The starting design is a 70-residue minibinder that lays its second and third helices against a C_GCAxxG_C_C family protein from Pseudomonadota.

Target sequence: MTNAPRMAANYAEELFASGFFCAESVLLALARAQGIESDVLPRIATAFCSGMARTCGTCGALTGAMMGIGLGSGRTAQTDSVQATYEATRQLINAFEAEFGSRDCHSLLGCDLGTQEGQATFRQDRLGRKCAEYTRRATEIAVEVLNQTAA

Starting binder: QIPPNSEEFREEAKQKYLEVYRRNGGRMDVNASYEAYRAIRALAGEDDPDFPDAYQDLQEELIDYAKEAQ

On the binder's second helix, Val30 and Ser33 rest against target Phe20, while Tyr34, Tyr37, Arg38 and Arg41 gather around target Glu14. On its third helix, Tyr55 and Gln59 meet target Ala17, and Asp53 and Asp57 pair with target Arg126. All structures and changes in binding described here are predicted by computation, and none is measured.

Each variant makes one or two replacements in the best binder so far, called the template, and is compared with it.

Q: Loop residue Asp29 grazes target Phe20, and Gln59 hydrogen-bonds to the backbone of target Ala17. What do Asp29Ala and Gln59Ile do together?

A: Predicted binding is much weaker, and the variant has no reliable placement on the target. Isoleucine's side chain cannot make glutamine's hydrogen bond, which may contribute, but the two effects cannot be separated.

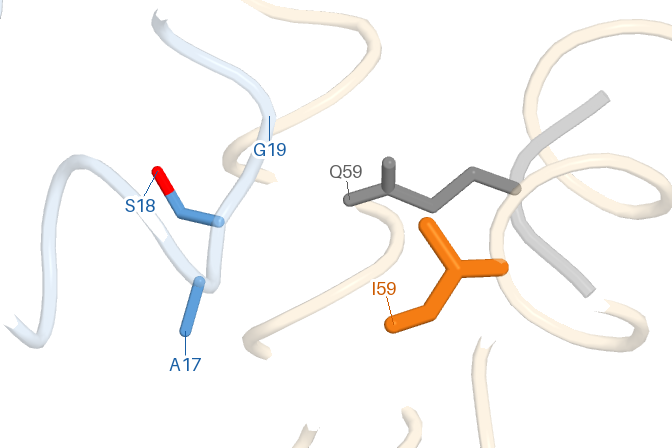
Gln59Ile is shown near target Ala17, Ser18 and Gly19 with the variant laid onto the template's pose, the old side chain in gray, the new in orange and target residues in blue. Here and below, any dashes link polar atoms that lie close in one sampled model; the discussion ignores those that don't recur across predictions.

Q: Binder Arg41 forms a salt bridge with target Glu14, as binder Asp57 does with target Arg126. What follows from Arg41Lys with Asp57Gly?

A: Computed binding goes down, and the pose becomes uncertain. Lysine keeps the charge but lacks arginine's broad hydrogen-bonding tip, while glycine removes a charge and tends to loosen helices. Either could be responsible.

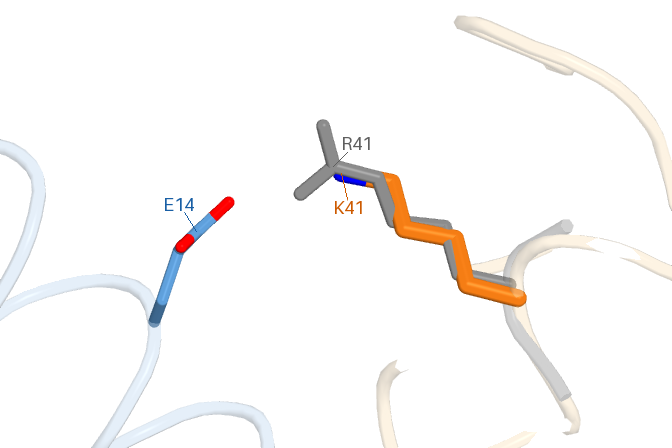
Arg41Lys is shown beside target Glu14.

Q: Binder Tyr37 lies across target Glu14, Ala17 and Ser18. How does Tyr37Arg fare?

A: The modelled interaction gets weaker, with no dependable structure to inspect. Arginine could in principle pair with target Glu14, but binder Arg38 and Arg41 already do, so another positive charge may be poor compensation for the ring's packing.

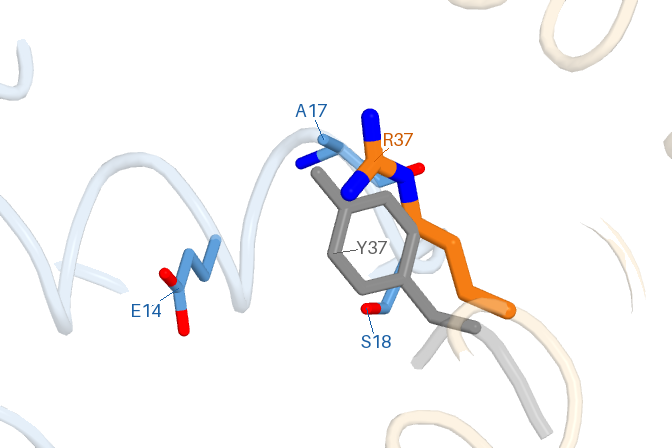
Tyr37Arg is shown with target Glu14, Ala17 and Ser18.

Q: Gln56, on the binder's third helix, brushes target Phe122. What if Gln56Phe accompanies Tyr37Arg, which again takes the ring away from target Glu14, Ala17 and Ser18?

A: The modelled interface deteriorates sharply, and the binder's position is unresolved. The loss is greater than with Tyr37Arg alone, suggesting that phenylalanine at position 56 adds a cost, at least in this combination.

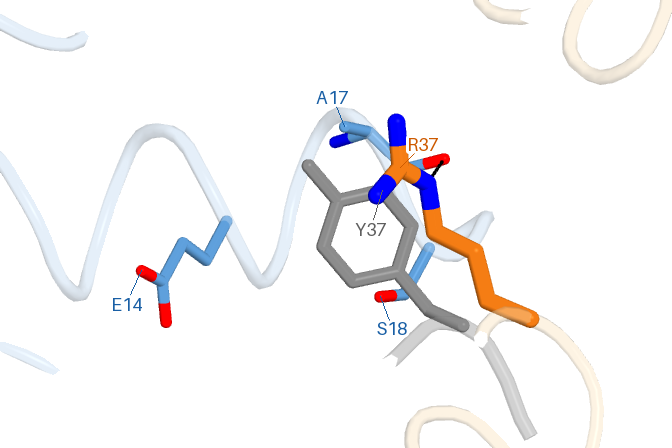
This variant's Tyr37Arg is drawn against target Glu14, Ala17 and Ser18.

Q: Binder Asp29 makes only glancing contact with target Phe20. What is the effect of Asp29Leu alone?

A: Predicted binding is weaker. Leucine merely skims target Phe20 and Asp39, so the contacts explain little. Aspartate just ahead of a helix often stabilizes its first turn, and that role may be lost here.

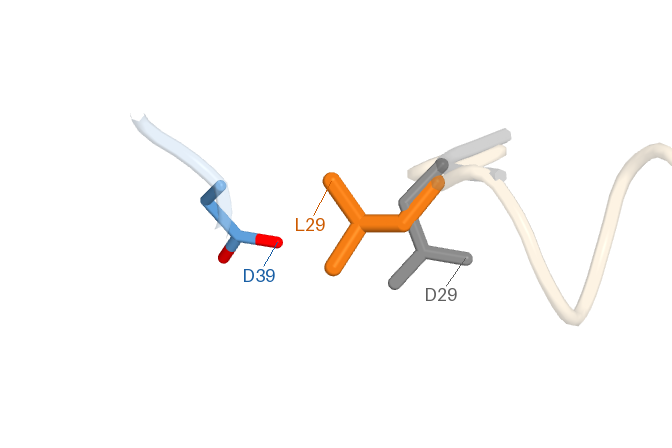
Asp29Leu is shown near target Asp39.

Q: Binder Ser33 sits against target Phe20, and one turn along, Tyr37 covers target Glu14, Ala17 and Ser18. What comes of Ser33His with Tyr37Asn?

A: Computed binding goes down steeply, and no trustworthy pose emerges. Histidine may be too bulky for the space serine occupies, or asparagine may suit the tyrosine's site poorly. The pair does not tell us which.

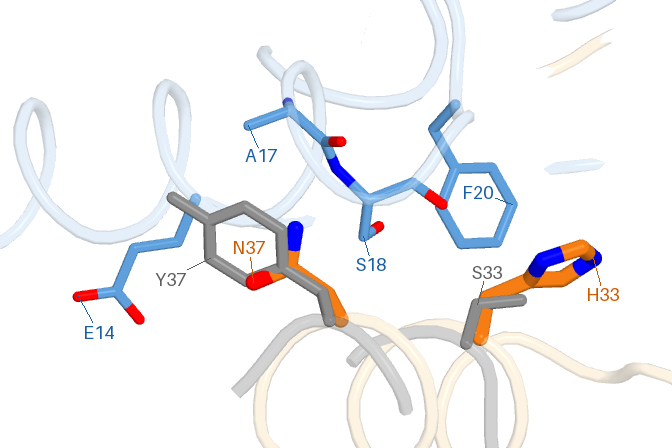
Tyr37Asn and Ser33His are shown with target Glu14, Ala17, Ser18 and Phe20.

Q: Binder Tyr34 leans on target Tyr11 and Glu14 and hydrogen-bonds to the latter. What does Tyr34Trp do?

A: It makes the modelled interaction weaker and leaves the docking uncertain. Tryptophan is still aromatic, but its larger ring system and different hydrogen-bonding geometry probably fit this site less well.

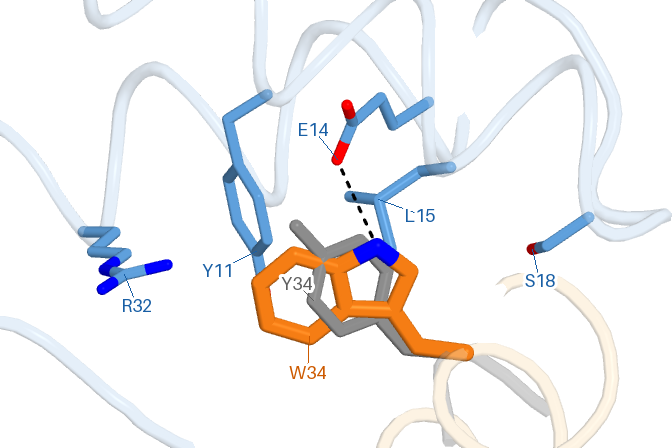
Tyr34Trp is shown among target Tyr11, Glu14, Leu15, Ser18 and Arg32.

Q: Binder Val30 touches target Phe20 and Leu28, while binder Tyr37 spans target Glu14, Ala17 and Ser18. How do Val30Ala and Tyr37Ser fare together?

A: The modelled interface improves, and this variant becomes the template. Binder Ala30 keeps valine's partners, and Ser37 both touches and hydrogen-bonds to target Glu14. Binder Arg38 now also packs against that glutamate, while Tyr34 loses its hydrogen bond to it. Smaller side chains may let the helix settle more comfortably, though neither replacement can be credited alone.

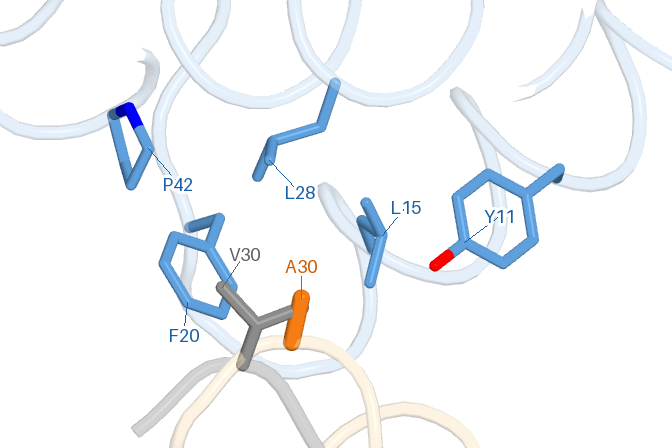
Val30Ala is shown with target Tyr11, Leu15, Phe20, Leu28 and Pro42.

Q: Target Phe20 is brushed by binder Asp29 and met more fully by binder Ser33. What happens with Asp29Phe and Ser33Phe?

A: Predicted binding is far weaker, and the variant cannot be placed with confidence. Aromatic rings can pack well together, but only where there is room. Crowding at position 33 would fit the earlier histidine variant too, although losing binder Asp29 may also matter.

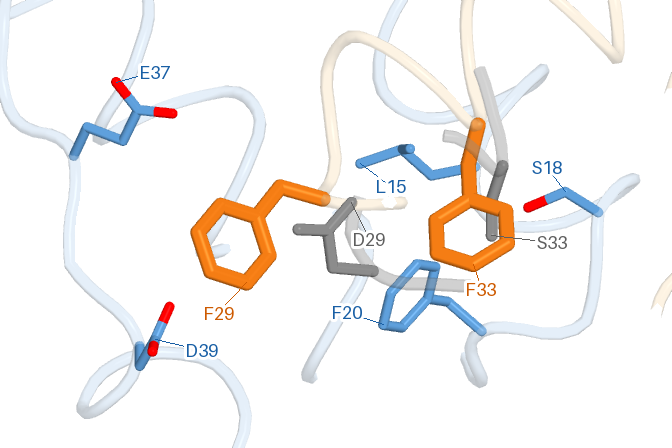
Ser33Phe and Asp29Phe are shown near target Leu15, Ser18, Phe20, Glu37 and Asp39.

Q: On the second helix, Asn31 lightly contacts target Tyr11 and Glu37, and binder Tyr34 rests on target Tyr11 and Glu14. What do Asn31Tyr and Tyr34Phe bring?

A: The modelled interaction gets much weaker, with no clear bound arrangement. The new ring at position 31 may crowd the target, or the hydroxyl at position 34 may be useful even without a steady hydrogen bond across the interface.

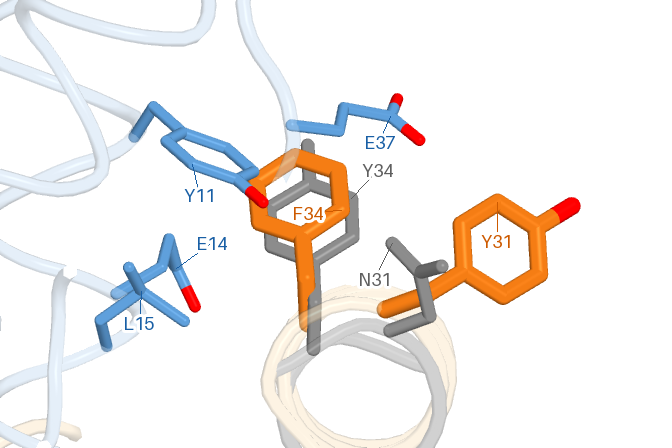
Tyr34Phe and Asn31Tyr are shown with target Tyr11, Glu14, Leu15 and Glu37.

Q: Arg27, in a binder loop, forms a salt bridge with target Asp39, and binder Ser37 hydrogen-bonds to target Glu14. What results from Arg27His with Ser37Lys?

A: Computed binding goes down a long way, and the new contacts cannot be read reliably. Histidine is mostly uncharged and unlikely to keep the bridge. Lysine, like arginine before it, may be too long and positive for position 37, but its share is not isolated.

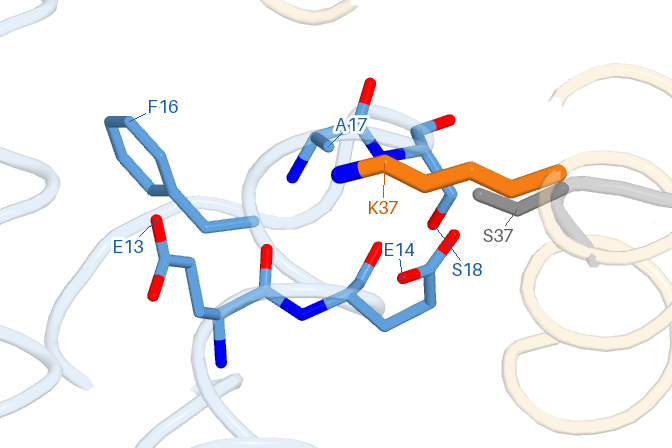
Ser37Lys is shown near target Glu14, Ala17 and Ser18, with the variant laid onto the template's pose.

Q: The ring of binder Tyr34 lies against target Tyr11 and Glu14. How does Tyr34Arg compare?

A: The modelled interface deteriorates badly, and no settled pose is found. The chance of another salt bridge to target Glu14 apparently does not make up for the ring. Together with the tryptophan result, this suggests a site suited to tyrosine's particular shape.

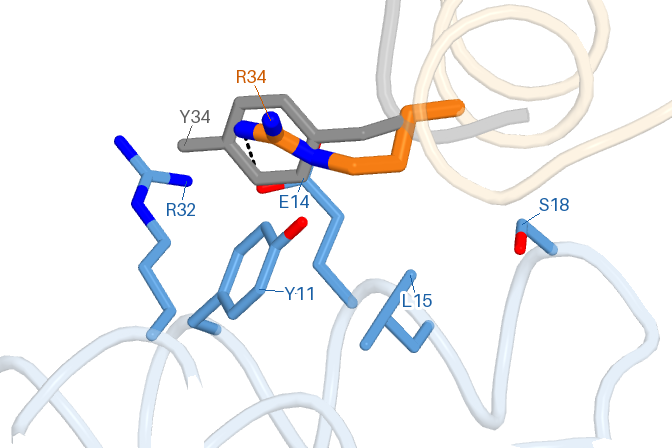
Tyr34Arg is shown among target Tyr11, Glu14, Leu15, Ser18 and Arg32.

Q: Binder Arg27 pairs with target Asp39, and binder Tyr55 covers target Ala17 and Ser18. What is the effect of Arg27Asn with Tyr55Leu?

A: Predicted binding is stronger, and both replacements join the template. Binder Asn27 has no lasting contact with the target, Leu55 keeps hold of target Ala17, and binder Ser37 now reaches target Ser18. The loop's salt bridge is thus dispensable in this setting. Leucine may fit more neatly against the small, nonpolar alanine, though either replacement could supply the gain.

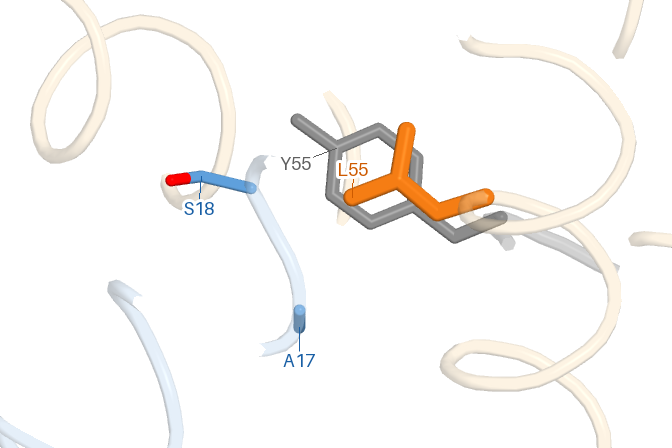
Tyr55Leu is shown beside target Ala17 and Ser18.

Q: Pro52, early in the binder's third helix, makes no persistent contact with the target. What does Pro52Phe do?

A: Computed binding goes up, and the replacement is carried forward. The ring nestles against target Phe16, Ala17, Gly128, Arg129 and Ala132. Hydrogen bonds also appear between the backbone of binder Pro49 and target Arg129, and between binder Gln56 and the backbone of target Ala17. The target's glycine and alanines probably leave a hollow that a large hydrophobic side chain can fill, and removing proline may help the nearby backbone adjust.

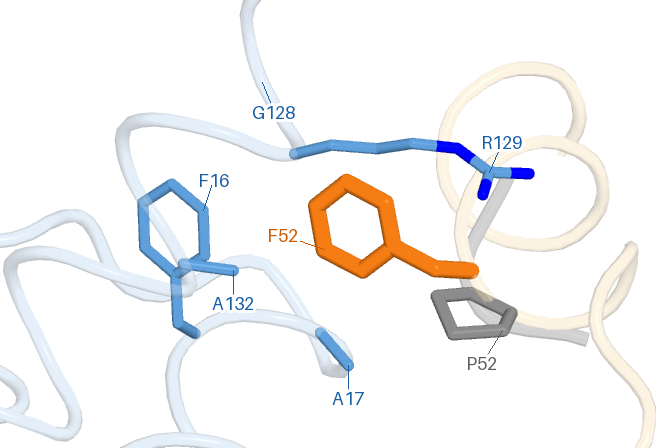
Pro52Phe is shown with target Phe16, Ala17, Gly128, Arg129 and Ala132.

Q: Binder Asp50 just reaches target Arg129, while binder Asp53 lies against target Arg126 and forms salt bridges with both arginines. What follows from Asp50Ser with Asp53Gly?

A: The modelled interaction gets far weaker. Binder Ser50 has no steady partner, and Gly53 hardly meets target Arg126. Binder Pro49 loses its hydrogen bond and Ser37 its packing, although Gln59 gains contact with target Ser18. The lost salt bridges are a likely cause, perhaps compounded by glycine's flexibility.

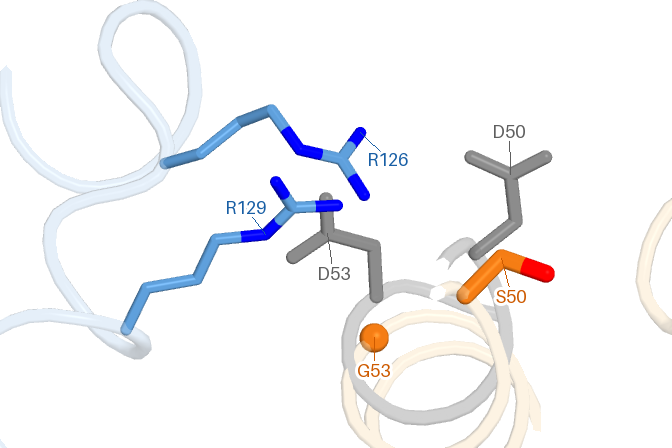
Asp53Gly and Asp50Ser are shown with target Arg126 and Arg129.

Q: Binder Asp50 has only marginal contact with target Arg129. What about lengthening it with Asp50Glu?

A: Predicted binding is essentially unchanged, and the template keeps its aspartate. Glutamate touches target Arg129 just as lightly. With the charge preserved, the extra length seems to matter little at this peripheral position.

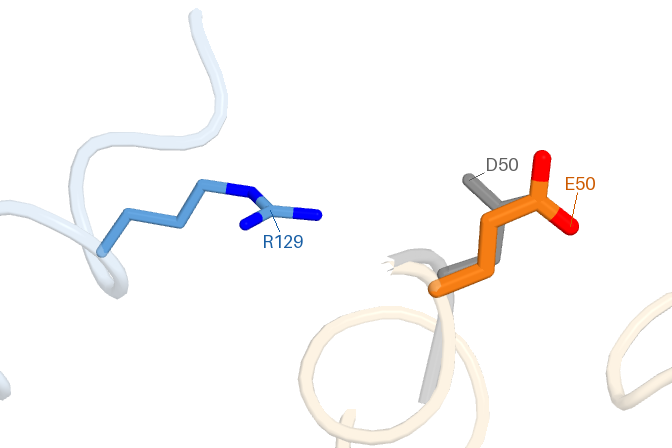
Asp50Glu is shown beside target Arg129.

Q: Binder Asp53 bridges to target Arg126 and Arg129, and binder Asp57 to target Arg126. How do Asp53Asn and Asp57Glu fare?

A: Computed binding goes down. Binder Glu57 keeps its salt bridge, whereas Asn53 touches both arginines without pairing charges. Binder Gln56 gains a hydrogen bond to the backbone of target Phe16, and binder Gln59 meets target Gly19, but these do not offset the loss. The missing charge at position 53 is the likeliest reason, in keeping with the glycine variant, though neither tests it alone.

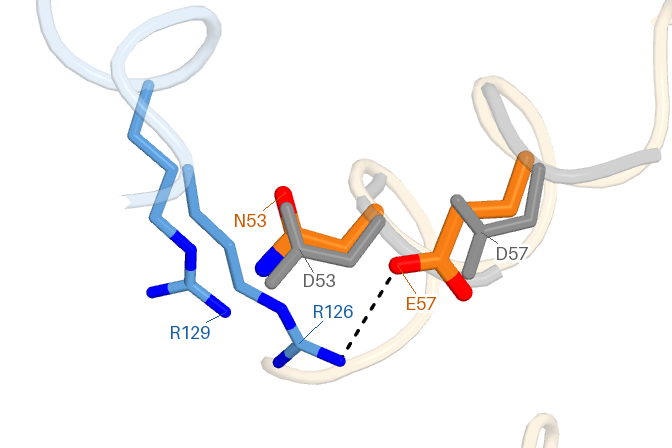
Asp53Asn and Asp57Glu are shown with target Arg126 and Arg129.

Q: Binder Ser37 hydrogen-bonds to target Glu14 and sits against both it and target Ser18. What does Ser37Asn do?

A: The modelled interface deteriorates greatly, so serine stays. Asparagine keeps the same contacts, and binder Ala30 even gains one with target Leu15, so the contacts do not explain the result. The larger amide may hold those partners only with some strain.

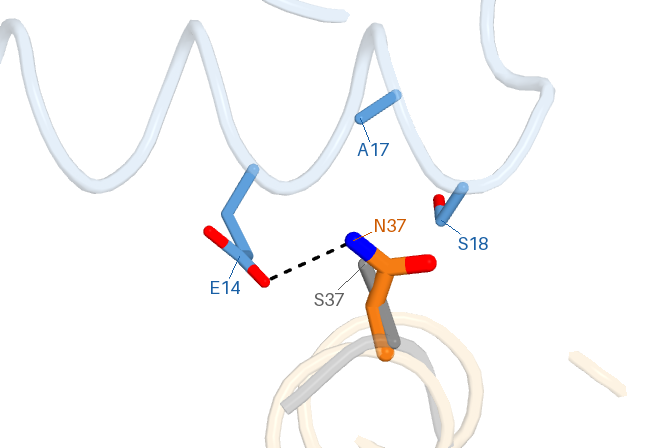
Ser37Asn is shown with target Glu14, Ala17 and Ser18.

The best design overall carries Arg27Asn, Val30Ala, Tyr37Ser, Pro52Phe and Tyr55Leu. Its predicted binding is much stronger than that of the starting design, and its interface is modelled with confidence.

Final binder: QIPPNSEEFREEAKQKYLEVYRRNGGNMDANASYEASRAIRALAGEDDPDFFDALQDLQEELIDYAKEAQ

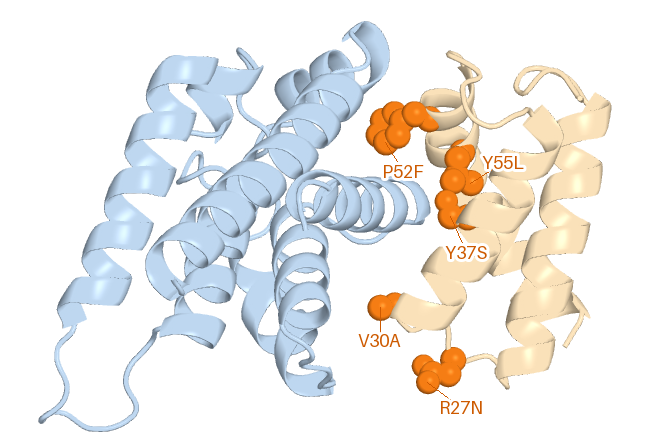
The whole final complex is shown with the target in pale blue, the binder in pale orange and the side chains that differ from the start as orange spheres.

Against this target, the predictions favor a second helix with small side chains facing target Phe20, namely binder Ala30 and Ser33. Around target Glu14 they favor a tyrosine at binder position 34, a hydrogen-bonding serine at 37, and arginines at 38 and 41 to supply salt bridges.

On the third helix, they favor phenylalanine at position 52, packed between target Phe16, Ala17, Gly128, Arg129 and Ala132. This is the only gain traced to a single replacement. Beside it, the preferred binder has leucine at 55 against target Ala17, glutamines at 56 and 59 bonding to the target's backbone, and acidic residues at 53 and 57 facing the basic patch of target Arg126 and Arg129.

The predictions disfavor leucine at binder position 29, tryptophan or arginine at 34, and arginine or asparagine at 37. With less certainty, because the evidence comes from paired replacements, they also disfavor bulky side chains at 31 and 33, hydrophobic ones at 56 and 59, glycine in the third helix and loss of the negative charge at 53.